# A nanobody against an anti-sigma-factor antagonist

The target is an anti-sigma-factor antagonist from Magnetococcales, possibly a single domain of it: MIDFSVNDSGDTGTLVLSGGVTIQHAVQLKETLLEGISVAKRLVVNLSDLEKADLTAVQLLCAAHRSLNDKGKSLDIEGNIADAWHSAVKDSGYTGCINTNDRSGLWTGEGN

The starting nanobody, numbered sequentially rather than by an antibody scheme, is: EVQLVESGGGLVQAGGSLRLSCVASGIIVSKHAMAWYRQPPGNERDWVATIFRKNISYADSVKGRFTVSRDNAKNTLYLQMNSLEPEDTATYYCWDPRNQIWGQGTLVTVSS

Predicted starting complex, target first:
Amino acid sequence: MIDFSVNDSGDTGTLVLSGGVTIQHAVQLKETLLEGISVAKRLVVNLSDLEKADLTAVQLLCAAHRSLNDKGKSLDIEGNIADAWHSAVKDSGYTGCINTNDRSGLWTGEGN
Amino acid sequence: EVQLVESGGGLVQAGGSLRLSCVASGIIVSKHAMAWYRQPPGNERDWVATIFRKNISYADSVKGRFTVSRDNAKNTLYLQMNSLEPEDTATYYCWDPRNQIWGQGTLVTVSS
């Protein structure tokens, strides 16, 4: 499931990724990220209920993160990062965001 | 080209109601995030509400009084404003965040 909401001040968007988020969800995830970045000044992502992810999810979230960085902003994480996310990063070997601002370990595949 | 045209503003007594319309062209309102903002006289634009798919978020100051809806056949976004107060006096804009397009605005004046 891919769900997006805006906070009561209108400046922070929360993206919840739960269940399976894979190549089958690519169009939905891409469009949700594009709209979220455009609506909000700050993106908060919740990955705690993510059960399955793949390279597509990693690439799209990385693209969103880099887009926010280009505007002088960063992506924040709410709650724990599910093992499914860390596995997707490690299994894919994707490094597109490893040299970006990353206070959460989101892009290394390490460390709950 | 994306165009947004607001209407339905006017003078209303405190406690009254108005319904604003935003007719869109060049985008499909059901497929994109849309927002309402308002600009009180002499002040910055304030966020009022955002709608994306099934998710609607409201500023605390309007929750329970304002309702966003849309008519997909008419490609139109609505703002129903109930229990209006003088502090609601503002020019109301609809906003397409993805294309960064504002409407021309419609003035709402709430008198005591």
């Amino acid at each position: 499931m891919i769900d997006f909401s805006v906070n009561d001040s209108g400046d922070t968007g929360t993206l919840v990724l739960s269940g399976g988020v894979t190549i089958q969800h690519a169009v939905q995830l891409k469009e949700t990220l594009l709209e979220g970045i455009s609506v909000a000044k700050r993106l908060v992502v919740n990955l705690s209920d993510l059960e399955k992810a793949d390279l597509t999810a990693v690439q799209l979230l990385c693209a969103a993160h880099r887009s926010l960085n280009d505007k002088g902003k960063s992506l924040d994480i709410e709650g724990n990062i599910a093992d499914a996310w860390h596995s997707a990063v490690k299994d894919s070997g994707y490094t597109g965001c490893i040299n970006t601002n990353d206070r959460s370990g989101l892009w290394t595949g390490e460390g709950n | 080209e994306v165009q947004l045209v607001e209407s339905g503003g006017g003078l209303v007594q405190a406690g009254g109601s108005l319904r604003l319309s935003c007719v869109a062209s060049g985008i499909i309102v059901s497929k994109h995030a849309m927002a309402w903002y308002r600009q009180p006289p002499g002040n910055e634009r304030d966020w009022v509400a955002t709608i994306f798919r099934k998710n609607i978020s409201y500023a605390d100051s309007v929750k329970g009084r304002f309702t966003v809806s849309r008519d997909n056949a008419k490609n139109t976004l609505y703002l129903q404003m109930n229990s209006l107060e003088p502090e609601d006096t503002a020019t109301y804009y609809c906003w397409d965040p993805r294309n960064q397009i504002w409407g021309q605005g419609t003035l709402v004046t709430v008198s005591s």

All structures and changes in binding described here are computed predictions, not experimental observations.

## A33M + S57L

In the binder's CDR1, A33 rests on target E35 and hydrogen-bonds to it through the backbone. S57, in CDR2, lies against target V6 and bonds to its backbone. Next to the template, initially the starting design, this candidate is predicted to bind worse. It has no reliable placement; methionine may crowd a tight spot, and leucine lacks serine's hydroxyl.

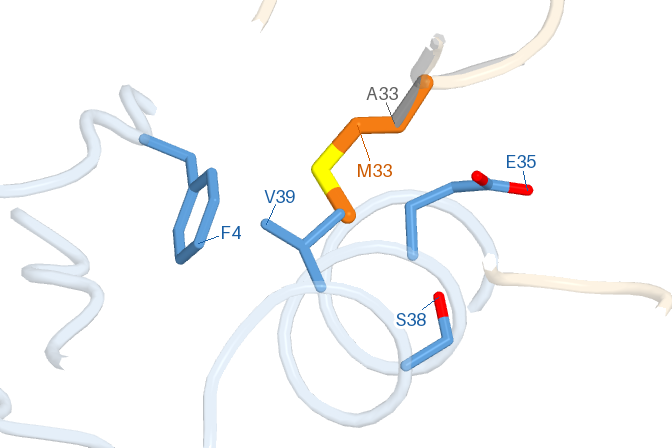
A33M overlaid on the template pose near target E35, S38 and V39, with old side chains gray, new ones orange and target residues blue. Here and below, any dashes link polar atoms that lie close in one sampled model; the text counts only contacts that most of the models share.

## P97G + R98S

In CDR3, P97 contacts target S38 and V39, while R98 leans on target L34 and forms a salt bridge with E35. Set against the template, the candidate shows inferior predicted binding. Its position is uncertain, plausibly because the loop gives up both contact surface and proline's rigidity.

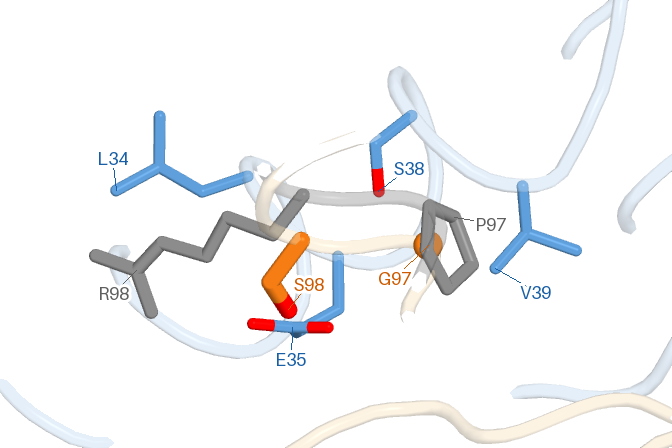
P97G + R98S overlaid on the template pose near target L34, E35, S38 and V39.

## H32E + R53L

Binder H32 hydrogen-bonds to target E35, and R53 in CDR2 pairs with target E31. The computed consequence for complex formation is a loss. No clear arrangement emerges; removing a positive charge and adding a negative one probably suits these target glutamates poorly.

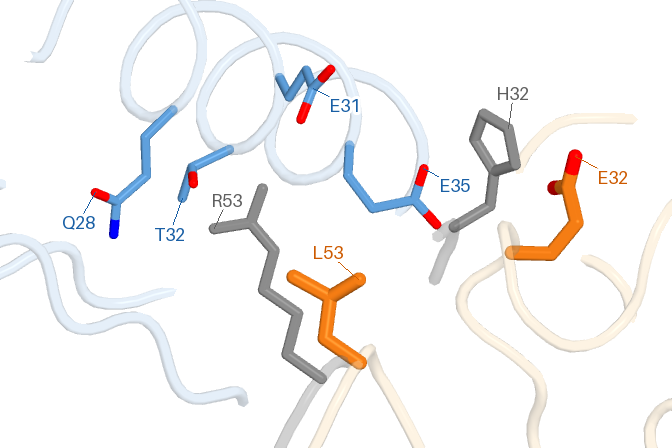
H32E + R53L near target Q28, E31, T32 and E35.

## K54E + S57Y

In CDR2, K54 makes no lasting contact, and S57 sits against target V6. With both mutations in the sequence, predicted affinity is higher, and the candidate becomes the template.

Y57 covers target F4 and V6 and hydrogen-bonds to E35, while binder E54 stays free. The pose shifts: binder A33 meets target S38 and V39, and binder T50 reaches V39. The bonds from binder H32 and A33 to target E35 disappear, as does binder W47's contact with target N7. Tyrosine is the likelier contributor, offering a ring to nonpolar side chains and a hydroxyl to a carboxylate, although neither mutation is tested alone.

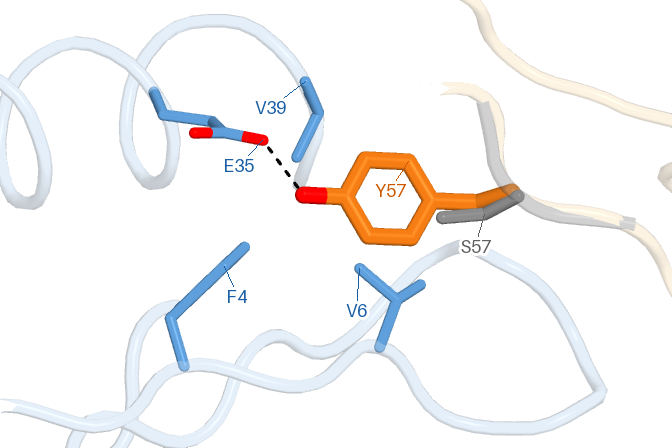
S57Y near target F4, V6, E35 and V39, with the old binder overlaid on the new pose.

## N55S + A59S

In the shifted pose, binder N55 lies along target E35 and hydrogen-bonds to it; A59, also in CDR2, grazes target D8. Binding is expected to decrease sharply relative to the template. The complex is poorly defined, perhaps because serine is too short to replace asparagine's amide.

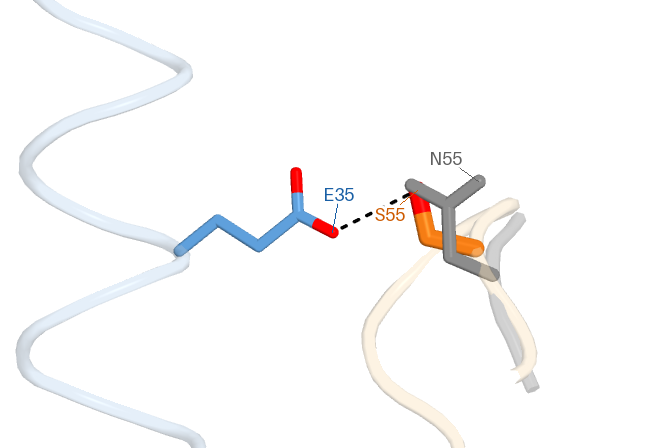
N55S beside target E35.

## A33L + R53T

Binder A33 fits against target S38 and V39, and R53 forms a salt bridge with target E31. When these mutations enter the template, modelled binding is greatly weakened. The candidate finds no dependable pose. Leucine may be too bulky, and threonine cannot supply arginine's charge.

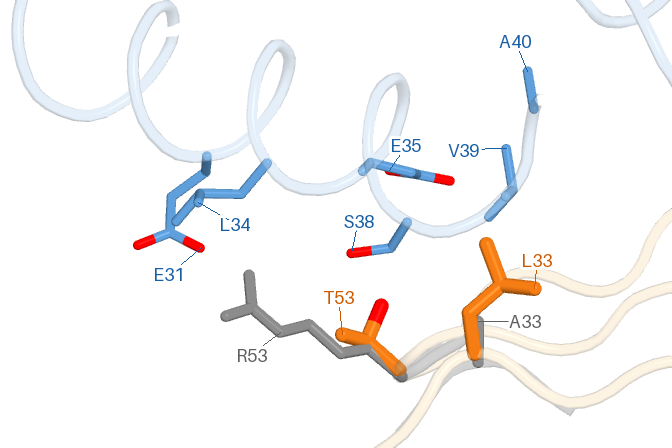
A33L + R53T overlaid on the template pose near target E31, L34, E35, S38 and V39.

## F52L + Y57G

The CDR2 ring of F52 spans target E35, S38 and V39, while Y57 links target F4, V6 and E35. Next to the template, the candidate is predicted to bind far worse. Its docking is unresolved, as might follow from stripping so much aromatic surface from the interface.

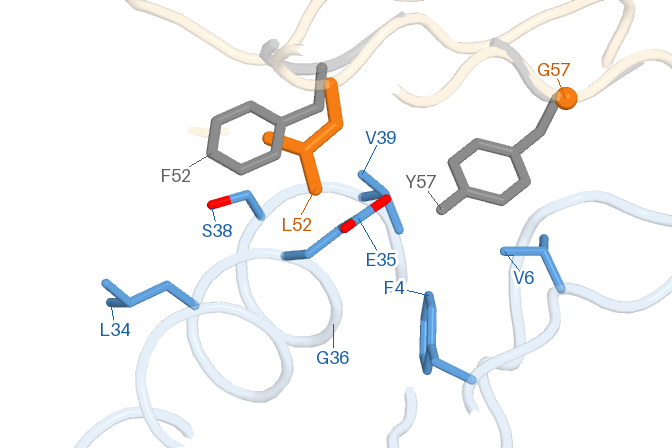
F52L + Y57G overlaid on the template pose near target F4, V6, E35, S38 and V39.

## A33G + F52V

Binder A33 and F52 share the target's helical patch at S38 and V39. The candidate's computed binding proves much inferior to the template's. No trustworthy geometry results; shrinking both side chains probably leaves this patch poorly covered.

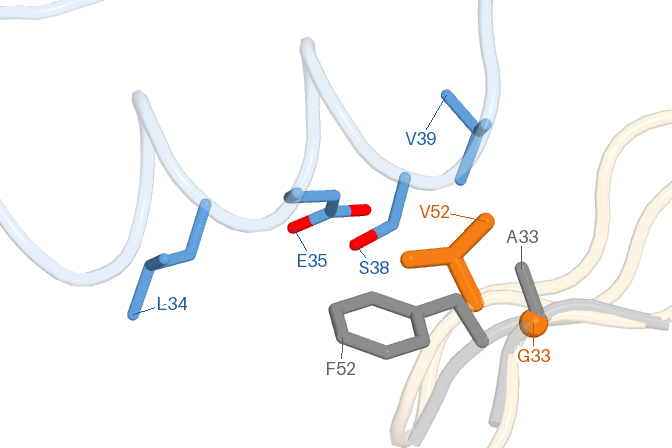
A33G + F52V overlaid on the template pose near target L34, E35, S38 and V39.

## R53P + Y57W

Binder R53 pairs with target E31, and Y57 offers its ring to target F4 and V6 and its hydroxyl to E35. The predicted consequence is a large loss of binding, with no settled pose. Proline may distort CDR2, while tryptophan is wider than tyrosine and places its hydrogen-bond donor differently.

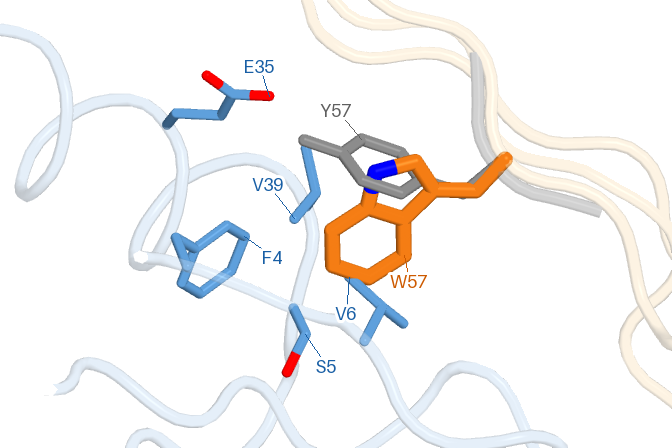
Y57W overlaid on the template pose near target F4, V6, E35 and V39.

## K31E + R98D

Neither K31 in CDR1 nor R98 in CDR3 holds a persistent target contact in this template. Once both are acidic, predicted affinity is higher, and this becomes the new template. D98 forms a salt bridge with target K71, while binder E31 remains unengaged. The reversal at 98 plausibly suits the nearby target lysines, though a contribution from K31E cannot be excluded.

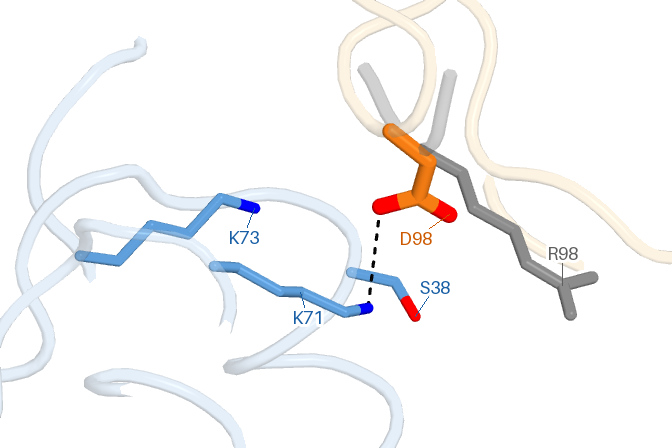
R98D near target S38, K71 and K73.

## R53K + A59S

Binder R53 now only brushes target L34, and A59 skims target D8. Binding is expected to stay roughly level with the template, which is retained. K53 has no stable partner, and S59 keeps the faint contact. Since A59S is tolerated here, N55S probably caused the earlier loss with N55S + A59S.

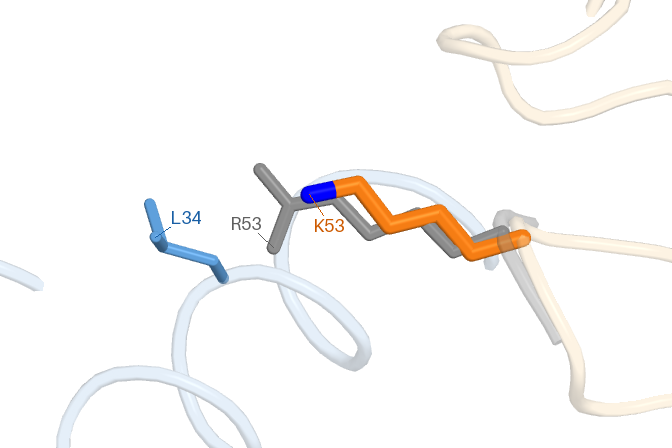
R53K beside target L34.

## F52M + D98S

Binder F52 covers target E35, S38 and V39, and D98 pairs with target K71. Introducing these mutations severely weakens modelled binding and leaves the orientation in doubt. Flexible methionine may be a poor substitute for a flat ring, and serine removes the charge pairing.

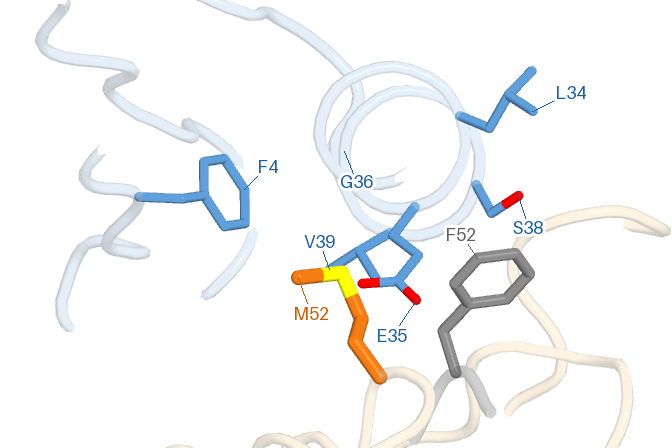
F52M near target F4, L34, E35, S38 and V39.

## Y57R + D98H

Binder Y57 lies across target F4, V6 and E35, while D98 engages target K71. Next to the template, this candidate is predicted to bind much worse and cannot be placed reliably. Arginine could pair with target E35 but probably fits the nonpolar patch less well, and histidine lacks aspartate's negative charge.

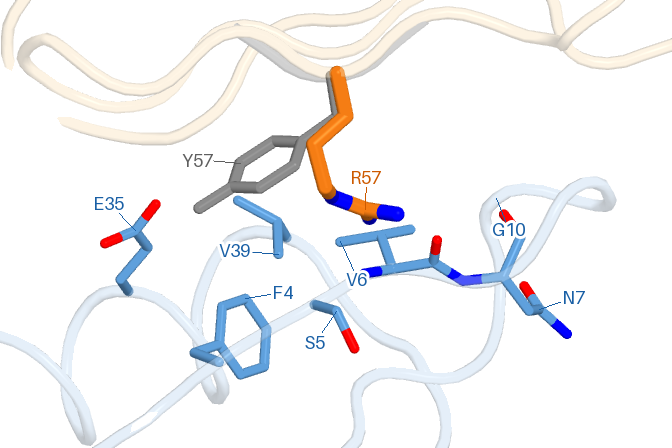
Y57R overlaid on the template pose near target F4, V6, E35 and V39.

## N55A + Y57D

Binder N55 and Y57 both hydrogen-bond to target E35. Set against the template, the candidate has far inferior predicted binding. No convincing complex forms in the model, likely because both donors vanish and a carboxylate arrives near the target's glutamate.

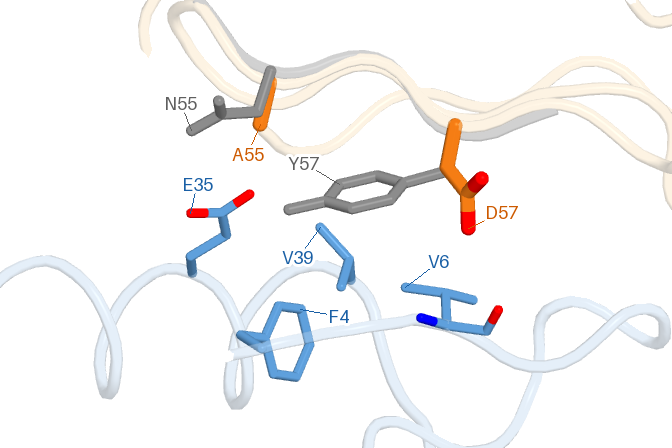
N55A + Y57D overlaid on the template pose near target F4, V6, E35 and V39.

## F52Y + A59G

Binder F52 rests on the target helix, and A59 just reaches target D8. The computed effect on complex formation is negligible, so the template stands. Y52 keeps the contacts with target E35, S38 and V39, suggesting that the ring is what matters. G59 loses touch with the target, binder D60 no longer rests on target D8, and binder Y37 gains a hydrogen bond to the backbone of target S9.

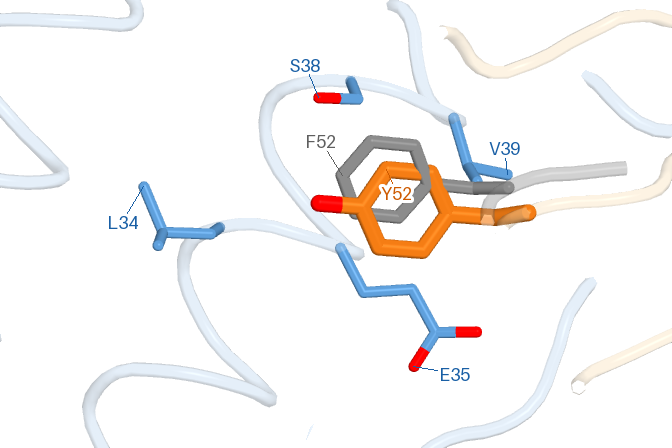
F52Y near target L34, E35, S38 and V39.

## P97N + Q100E

In CDR3, P97 now makes only glancing contact with target S38, and Q100 has no regular partner. With these mutations, predicted affinity is higher, and both are carried forward. N97 hydrogen-bonds to the backbone of target S38, and E100 lightly touches target K73, while binder D98 loses its salt bridge to target K71. The new bond and an acid near lysine may together outweigh that loss.

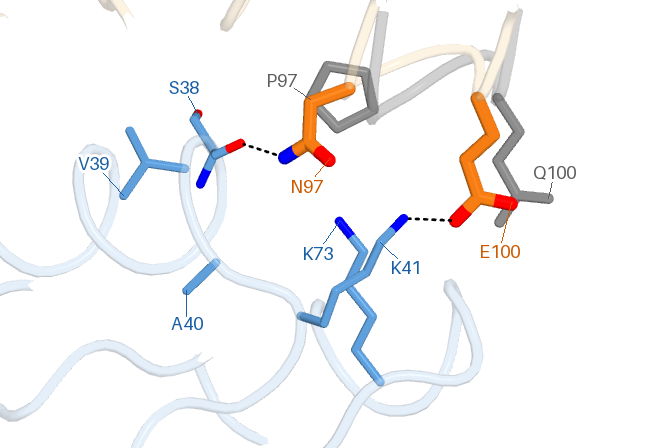
P97N + Q100E near target S38, V39, A40, K41 and K73.

## A33L + N55Y

Binder A33 sits against target S38 and V39, and N55 bonds to target E35. Binding is expected to fall steeply relative to the template. The pose is indeterminate; either larger side chain could overfill its site.

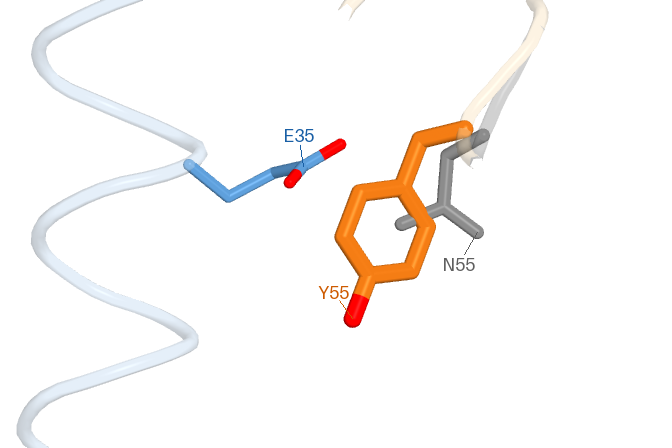
N55Y overlaid on the template pose beside target E35.

## What the target asks of a binder

The best design carries K31E + K54E + S57Y + P97N + R98D + Q100E: EVQLVESGGGLVQAGGSLRLSCVASGIIVSEHAMAWYRQPPGNERDWVATIFRENIYYADSVKGRFTVSRDNAKNTLYLQMNSLEPEDTATYYCWDNDNEIWGQGTLVTVSS

It is predicted to bind far better than the starting nanobody, with moderate confidence in the modelled interface.

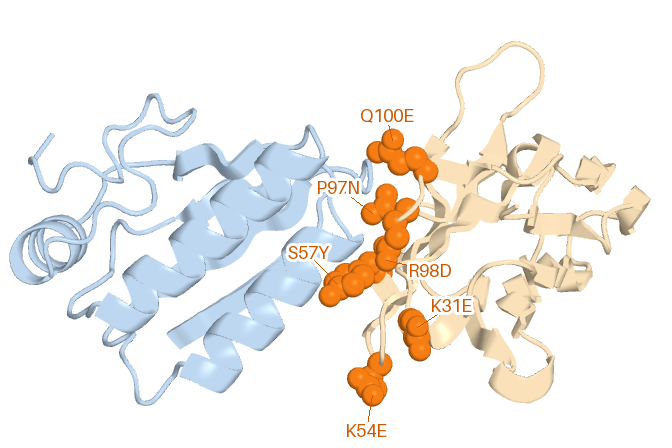
The final complex, with the target pale blue, the binder pale orange and mutated side chains as orange spheres.

The predictions favor a binder that covers the target's strand at F4 and V6 and its helix from E31 to V39. CDR2 carries much of this interface, with tyrosine at 57, phenylalanine or tyrosine at 52, and asparagine at 55 joining Y57 in bonding to target E35. Binder R53 pairs with target E31 in the final model, though lysine appears tolerable there.

Around this core, binder A33 and T50 meet target V39, and framework W47 covers target V6 and the D8–G10 loop. Binder D60 makes a backbone hydrogen bond with target D8 despite their like charges. In CDR3, the predictions favor asparagine at 97 for the backbone of target S38, and acidic residues toward target K71 and K73, although no particular salt bridge there seems essential.

They disfavor resizing binder A33, removing the ring at 52, replacing N55 or Y57, and losing the positive charge at 53. Because every mutation comes paired with another, these preferences for individual positions remain inferences.